# Reshaping a minibinder for a HesB/YadR/YfhF family protein

Our target is a HesB/YadR/YfhF family protein from Bacilli.

Here is its sequence: MKFSVSTEAAKWFIDEFDLEPDAHVRFLTKIYGGIPTVYPDYYLGMSVGEKGDAIFKVVVENIIFYIDNRDAWLLDEYNLNIELRKDEVEYIFTKSEDK

And here is our starting minibinder: SYYFLADAAANGLEPLVADLRDAGAAAAGPEQRQGDPAALVDKILRDADKATLKRVLAIVERFLRKHGDRIRRDIRYDVTALKVELRRAIKYAQ

Predicted complex (target, then binder):
């Protein structure tokens, strides 16, 4: 999957933020802080509540997860899979293969 | 990113911003009380030591516990996102 959120990770977001159904979770780039990406000097941030439509969007556990279209370039050569490990969300970048 | 802090009175965040300014002043000097609170939080996340990050996390957690049900849901989401970012910053601090 180019962009995915596991069920367990989605439930973590629901519990951590007390999300209601149809809430939006947006991922975007930052130049400091946040989660490191595979690109030097770029970090992954998040915001909750802002609605948007996007090329990379998934619905998991009635929550809408998406990557801001301005940051869709993050997935030009990589997949992003968001998973839960030991009560902590992991952001897994894996190099994409050509189809 | 943390611009929701700039309109503290309208967003019900006055106690949070006051406490953040106190923590900034303790860490980096009284000038930290004068600036934009969003810029203060950005600086804390970028540069603060682990002890300061833990103090700021405790401030945010206390604010959510005390005031979280009385602020607008979208603002509570923004504050909760800050909490999550602080926990991650603590994890990766030197």
């Amino acid at each position: 999957m180019k962009f995915s959120v596991s069920t367990e990770a989605a439930k973590w977001f629901i519990d951590e933020f007390d999300l209601e159904p149809d809430a939006h979770v947006r991922f975007l780039t930052k130049i400091y802080g946040g989660i490191p990406t595979v690109y030097p000097d770029y970090y992954l941030g998040m915001s909750v509540g802002e609605k948007g439509d996007a090329i990379f969007k998934v619905v998991v556990e009635n929550i809408i997860f998406y990557i801001d279209n301005r940051d869709a370039w993050l997935l030009d050569e990589y997949n992003l899979n968001i998973e839960l490990r030991k009560d902590e969300v992991e952001y897994i970048f894996t190099k994409s293969e050509d189809k | 990113s943390y611009y929701f802090l700039a309109d503290a009175a309208a967003n019900g965040l006055e106690p949070l911003v006051a406490d953040l300014r106190d923590a900034g002043a303790a860490a980096a000097g009284p000038e930290q009380r004068q600036g934009d609170p969003a810029a203060l939080v950005d600086k804390i996340l970028r540069d603060a030591d682990k002890a300061t990050l833990k103090r700021v996390l405790a401030i945010v957690e206390r604010f959510l516990r005390k005031h979280g049900d009385r602020i607008r849901r979208d603002i509570r989401y923004d504050v909760t996102a800050l909490k999550v970012e602080l926990r991650r910053a603590i994890k990766y601090a030197q």

Every structure and outcome that follows comes from computer prediction, with nothing measured at the bench.

## E85Y

Let's begin on the binder's fourth helix, with tyrosine in place of E85. The glutamate rests against target G34 and hydrogen-bonds to its backbone.

Predicted affinity rises, and this mutant becomes the reference, the design we build on and compare against. The tyrosine lies against target K30, G33, G34, G45 and M46, and hydrogen-bonds to the M46 backbone. Glycines leave the main chain exposed, which probably suits a flat ring.

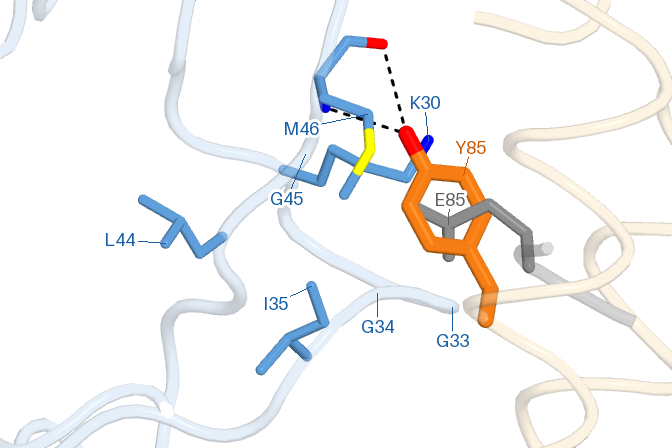
E85Y near target K30, G34, G45 and M46, with the old side chain gray, the new one orange and target residues blue. Here and below, any dashes link polar atoms that lie close in one sampled model; only those that persist from model to model count as bonds in the text.

## Y85K

Now we exchange that tyrosine, with its glycine contacts and backbone hydrogen bond, for lysine.

The modelled interaction gets much weaker. There is no reliable pose to inspect, but losing the ring and bringing a positive charge near target K30 could both contribute.

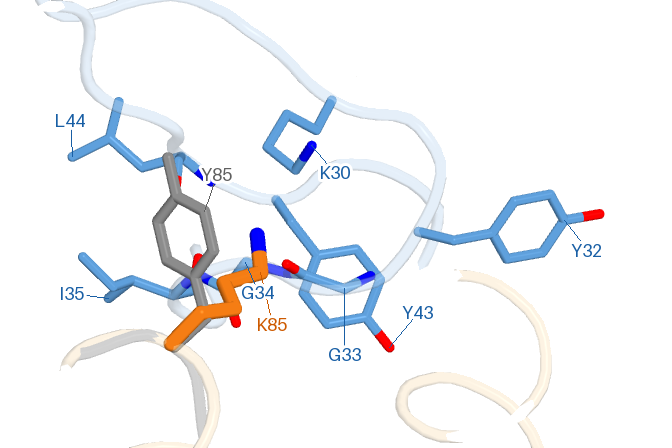
Y85K laid onto the reference pose, near target K30, G33 and G34.

## K83N

Binder K83 forms a salt bridge with target E16. Suppose we make it asparagine.

Predicted affinity falls steeply, and the binder's placement becomes uncertain. A short, neutral amide presumably lacks both the reach and the charge to pair with that glutamate.

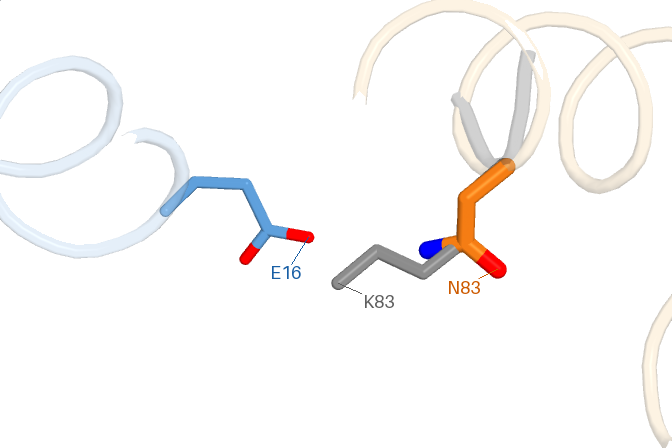
K83N superimposed on the reference pose, beside target E16.

## A81W

Next, tryptophan replaces binder A81, whose methyl group touches target F17 and M46.

The modelled interaction weakens. Tryptophan keeps both neighbours and adds target I35 and G45, but binder Y85 loses its hold on target K30 and G45, and its hydrogen bond moves from M46 to G34. The two rings seem to compete for space.

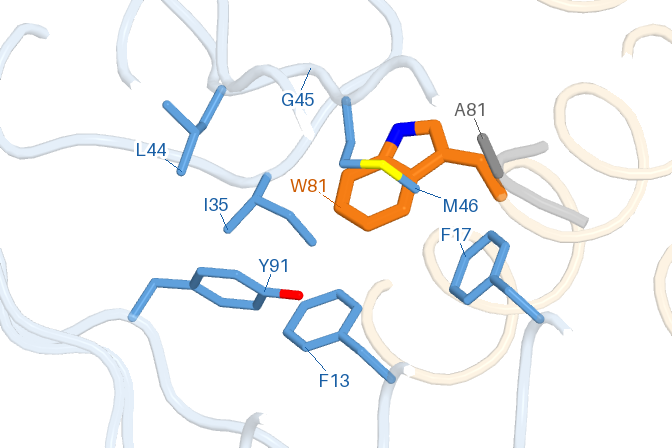
A81W among target F17, I35, G45 and M46.

## K83R

Back at binder K83, the partner of target E16, we try arginine.

Predicted affinity falls. The salt bridge survives, while binder Y2 loses a hydrogen bond to the backbone of target G33. These contacts don't clearly explain the drop, though it suggests that charge alone is not enough.

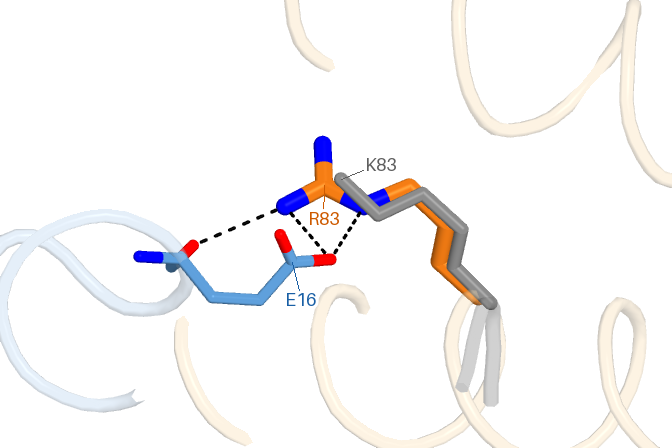
K83R next to target E16.

## L45A

Over on the binder's second helix, L45 leans against target G33. We trim it to alanine.

The result is a far weaker modelled interaction. Alanine makes no lasting contact with the target, and binder Y2, R76 and Y85 lose interactions too. Leucine's bulk may help seat the binder against this loop.

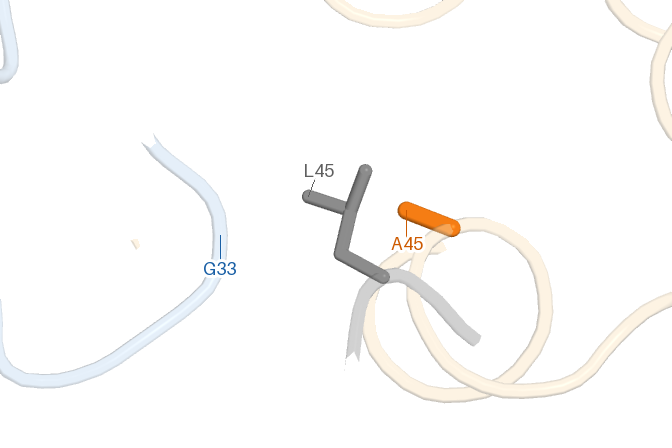
L45A opposite target G33.

## R73Y

Binder R73 lies along target E20 and forms a salt bridge with it. What happens with tyrosine here?

Predicted affinity drops sharply, and no dependable pose emerges. Tyrosine carries no positive charge, so the missing ion pair is the likely cause.

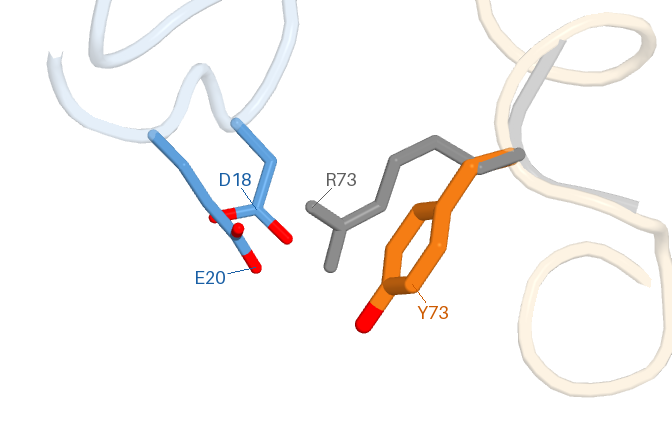
R73Y overlaid on the reference pose, near target D18 and E20.

## K83I

This mutant puts isoleucine at binder position 83, where lysine pairs with target E16.

The modelled interaction is much weaker, with no trustworthy placement. Both neutral replacements fare worse than arginine, which suggests that the charge matters most and that lysine delivers it best.

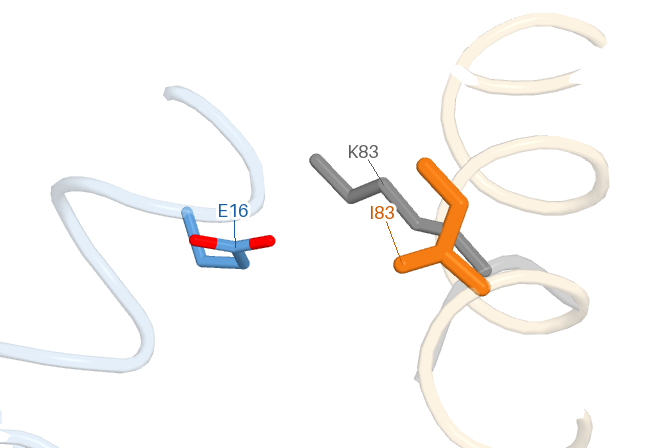
K83I mapped onto the reference pose, beside target E16.

## Y85R

We return to binder Y85, spread across the target's glycines, K30 and M46, and substitute arginine.

Predicted affinity falls a long way. Arginine touches target G34 and hydrogen-bonds to the G33 and G34 backbones, but gives up K30, G45 and M46. Those new bonds apparently cannot replace the ring's broad fit.

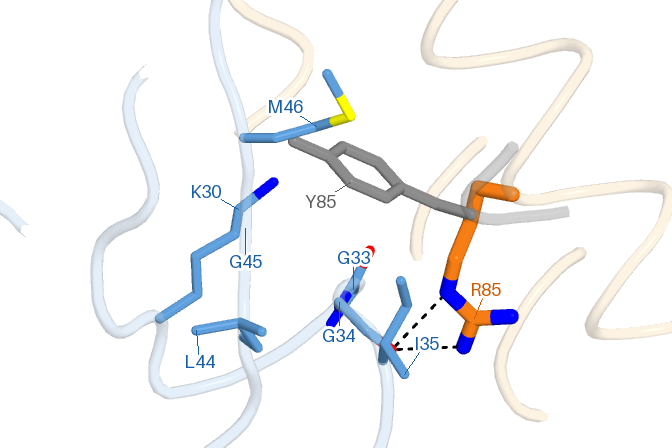
Y85R with target K30, G33, G34 and M46.

## R46E

Binder R46 sits against target Y32. This mutation reverses its charge.

The modelled interaction weakens greatly, and the glutamate only grazes Y32. Arginine's long, positive side chain is probably a better partner for an aromatic ring than a shorter, negative one.

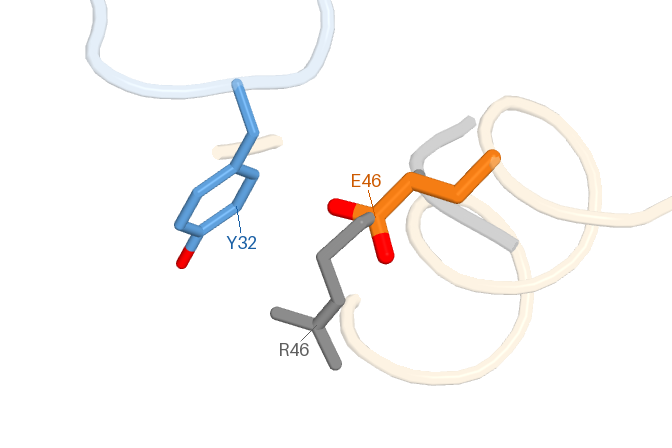
R46E alongside target Y32.

## L45F

Now phenylalanine takes the place of binder L45, the leucine touching target G33.

Predicted affinity rises, so L45F joins E85Y in the reference. The ring meets the same glycine, while binder Y2 and Y85 lose their contacts with it. That alone doesn't explain the gain, but the order of alanine, leucine and phenylalanine suggests that a broader surface covers this backbone better.

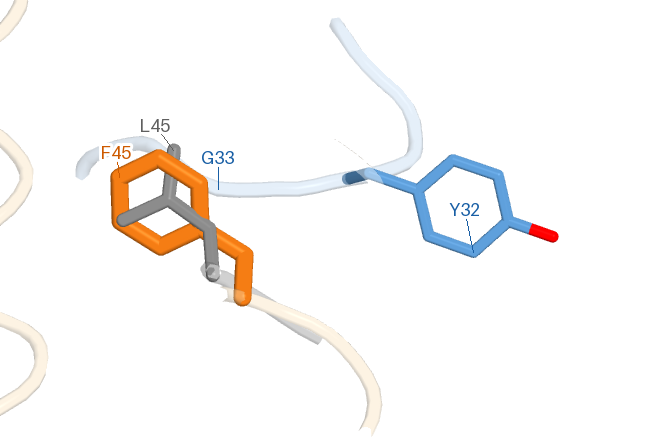
L45F beside target Y32 and G33.

## R88E

In this reference, binder R88 forms salt bridges with target E88 and E90 and hydrogen-bonds to the backbone of target V89. We turn it into glutamate.

The modelled interaction gets stronger, and we carry R88E into the reference. The new side chain leaves those partners and settles against target I35 and P36. Perhaps contact with this loop is worth more than exposed salt bridges, although the contacts leave the reason open.

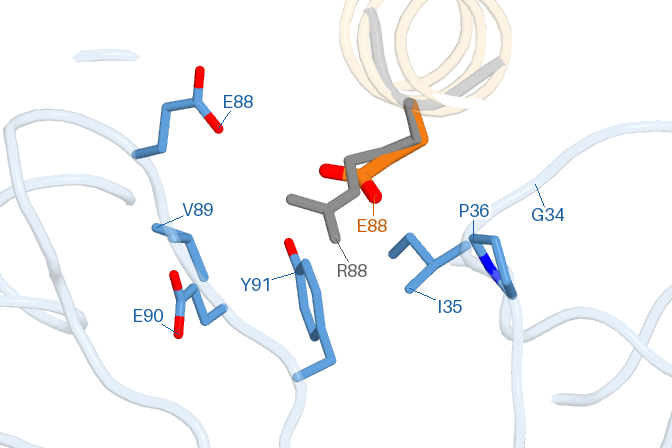
Binder mutation R88E with target I35, P36, E88, V89 and E90.

## V84Y

Binder V84 touches target F17. Let's enlarge it to tyrosine.

Predicted affinity is essentially unchanged, so valine stays. Tyrosine reaches target W12, F17, I35, M46 and Y91, hydrogen-bonding to Y91, while binder E88 loses touch with target I35. The cost of fitting the ring may offset its added contacts.

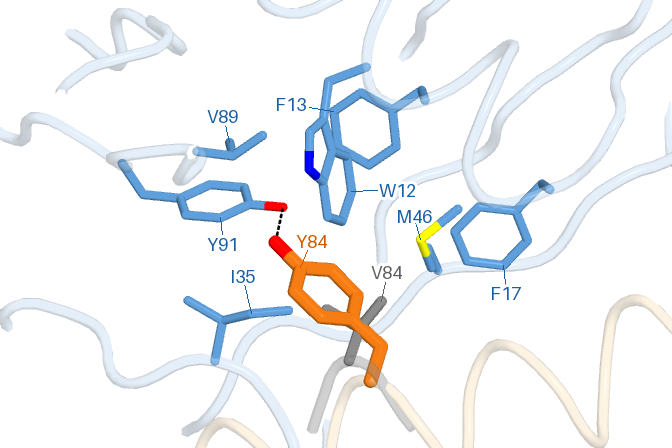
V84Y among target W12, F17, I35, M46 and Y91.

## Y85N

Binder Y85 now contacts target K30, G34 and G45 and still hydrogen-bonds to the M46 backbone. We try asparagine.

There is a large fall in predicted affinity. Asparagine scarcely reaches any of those residues. It can form hydrogen bonds, but is probably too short to span this patch.

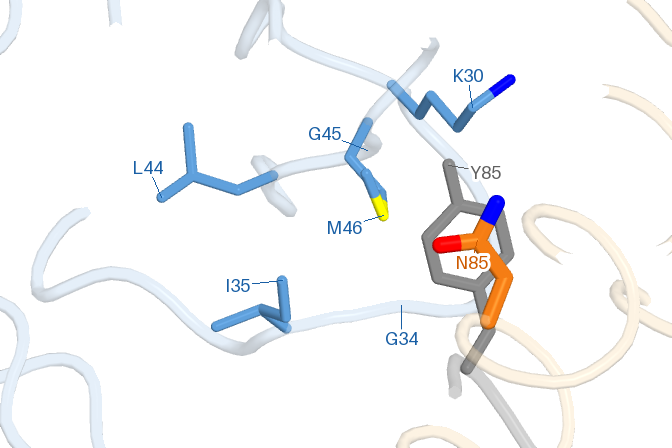
Y85N facing target K30, G34, G45 and M46.

## D42E

Binder D42 rests against target Y32, and glutamate lengthens it by one carbon.

The modelled interaction holds about steady, and we keep aspartate. Glutamate touches the same tyrosine, so either length seems acceptable.

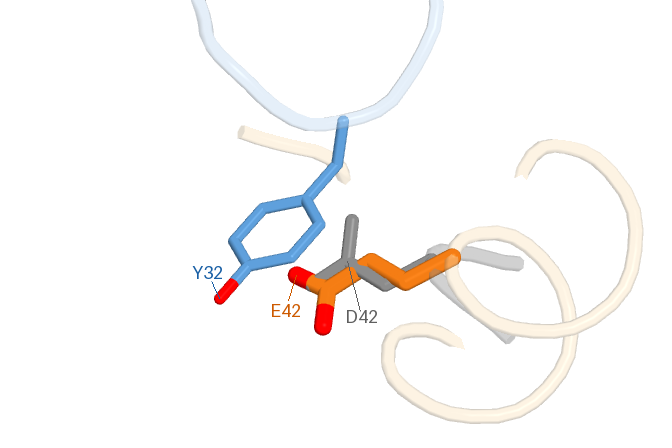
D42E next to target Y32.

## Y92R

Binder Y92 lies against target P36. Here we substitute arginine.

Predicted affinity stays roughly level, and the reference keeps its tyrosine. Arginine also reaches P36, suggesting that this contact doesn't require a ring.

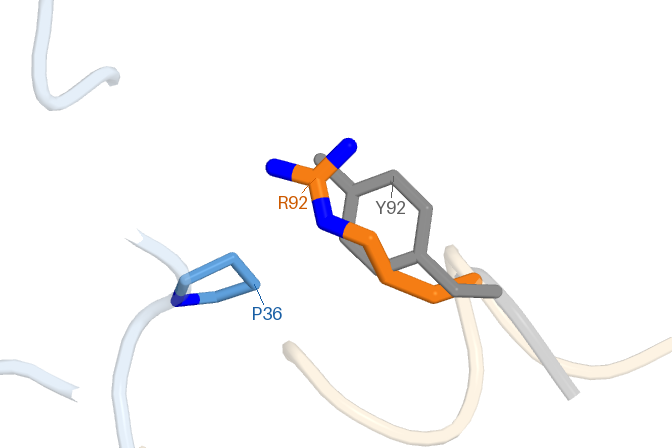
Y92R beside target P36.

## E85Y, L45F and R88E together

Our best design carries these three mutations, and its predicted affinity is far above that of the start, with a confidently modelled interface.

Its sequence is: SYYFLADAAANGLEPLVADLRDAGAAAAGPEQRQGDPAALVDKIFRDADKATLKRVLAIVERFLRKHGDRIRRDIRYDVTALKVYLREAIKYAQ

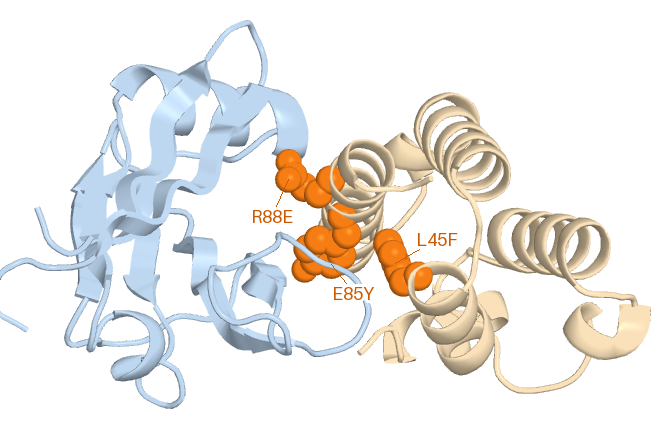
The whole final complex, with the target pale blue, the binder pale orange and the side chains from E85Y, L45F and R88E as orange spheres.

So what does this target want? The predictions favor aromatic rings against its exposed backbone: binder Y85 over target G34 and G45, bonded to the M46 backbone, and binder F45 against target Y32 and G33. They also favor positive side chains at particular spots, with binder R46 on target Y32, R73 on target E20, and lysine ahead of arginine at 83 for target E16. At binder position 88, however, they prefer glutamate against target I35 and P36 to a salt-bridging arginine.

Binder Y77, T80, A81 and V84 gather around target F17, though only the last two are varied here. Binder positions 42, 84 and 92 tolerate the replacements we try, without benefit. The predictions argue against putting a bulky ring at 81, shrinking 45, removing the positive charge at 46, 73 or 83, and trading the tyrosine at 85 for a charged or short polar side chain.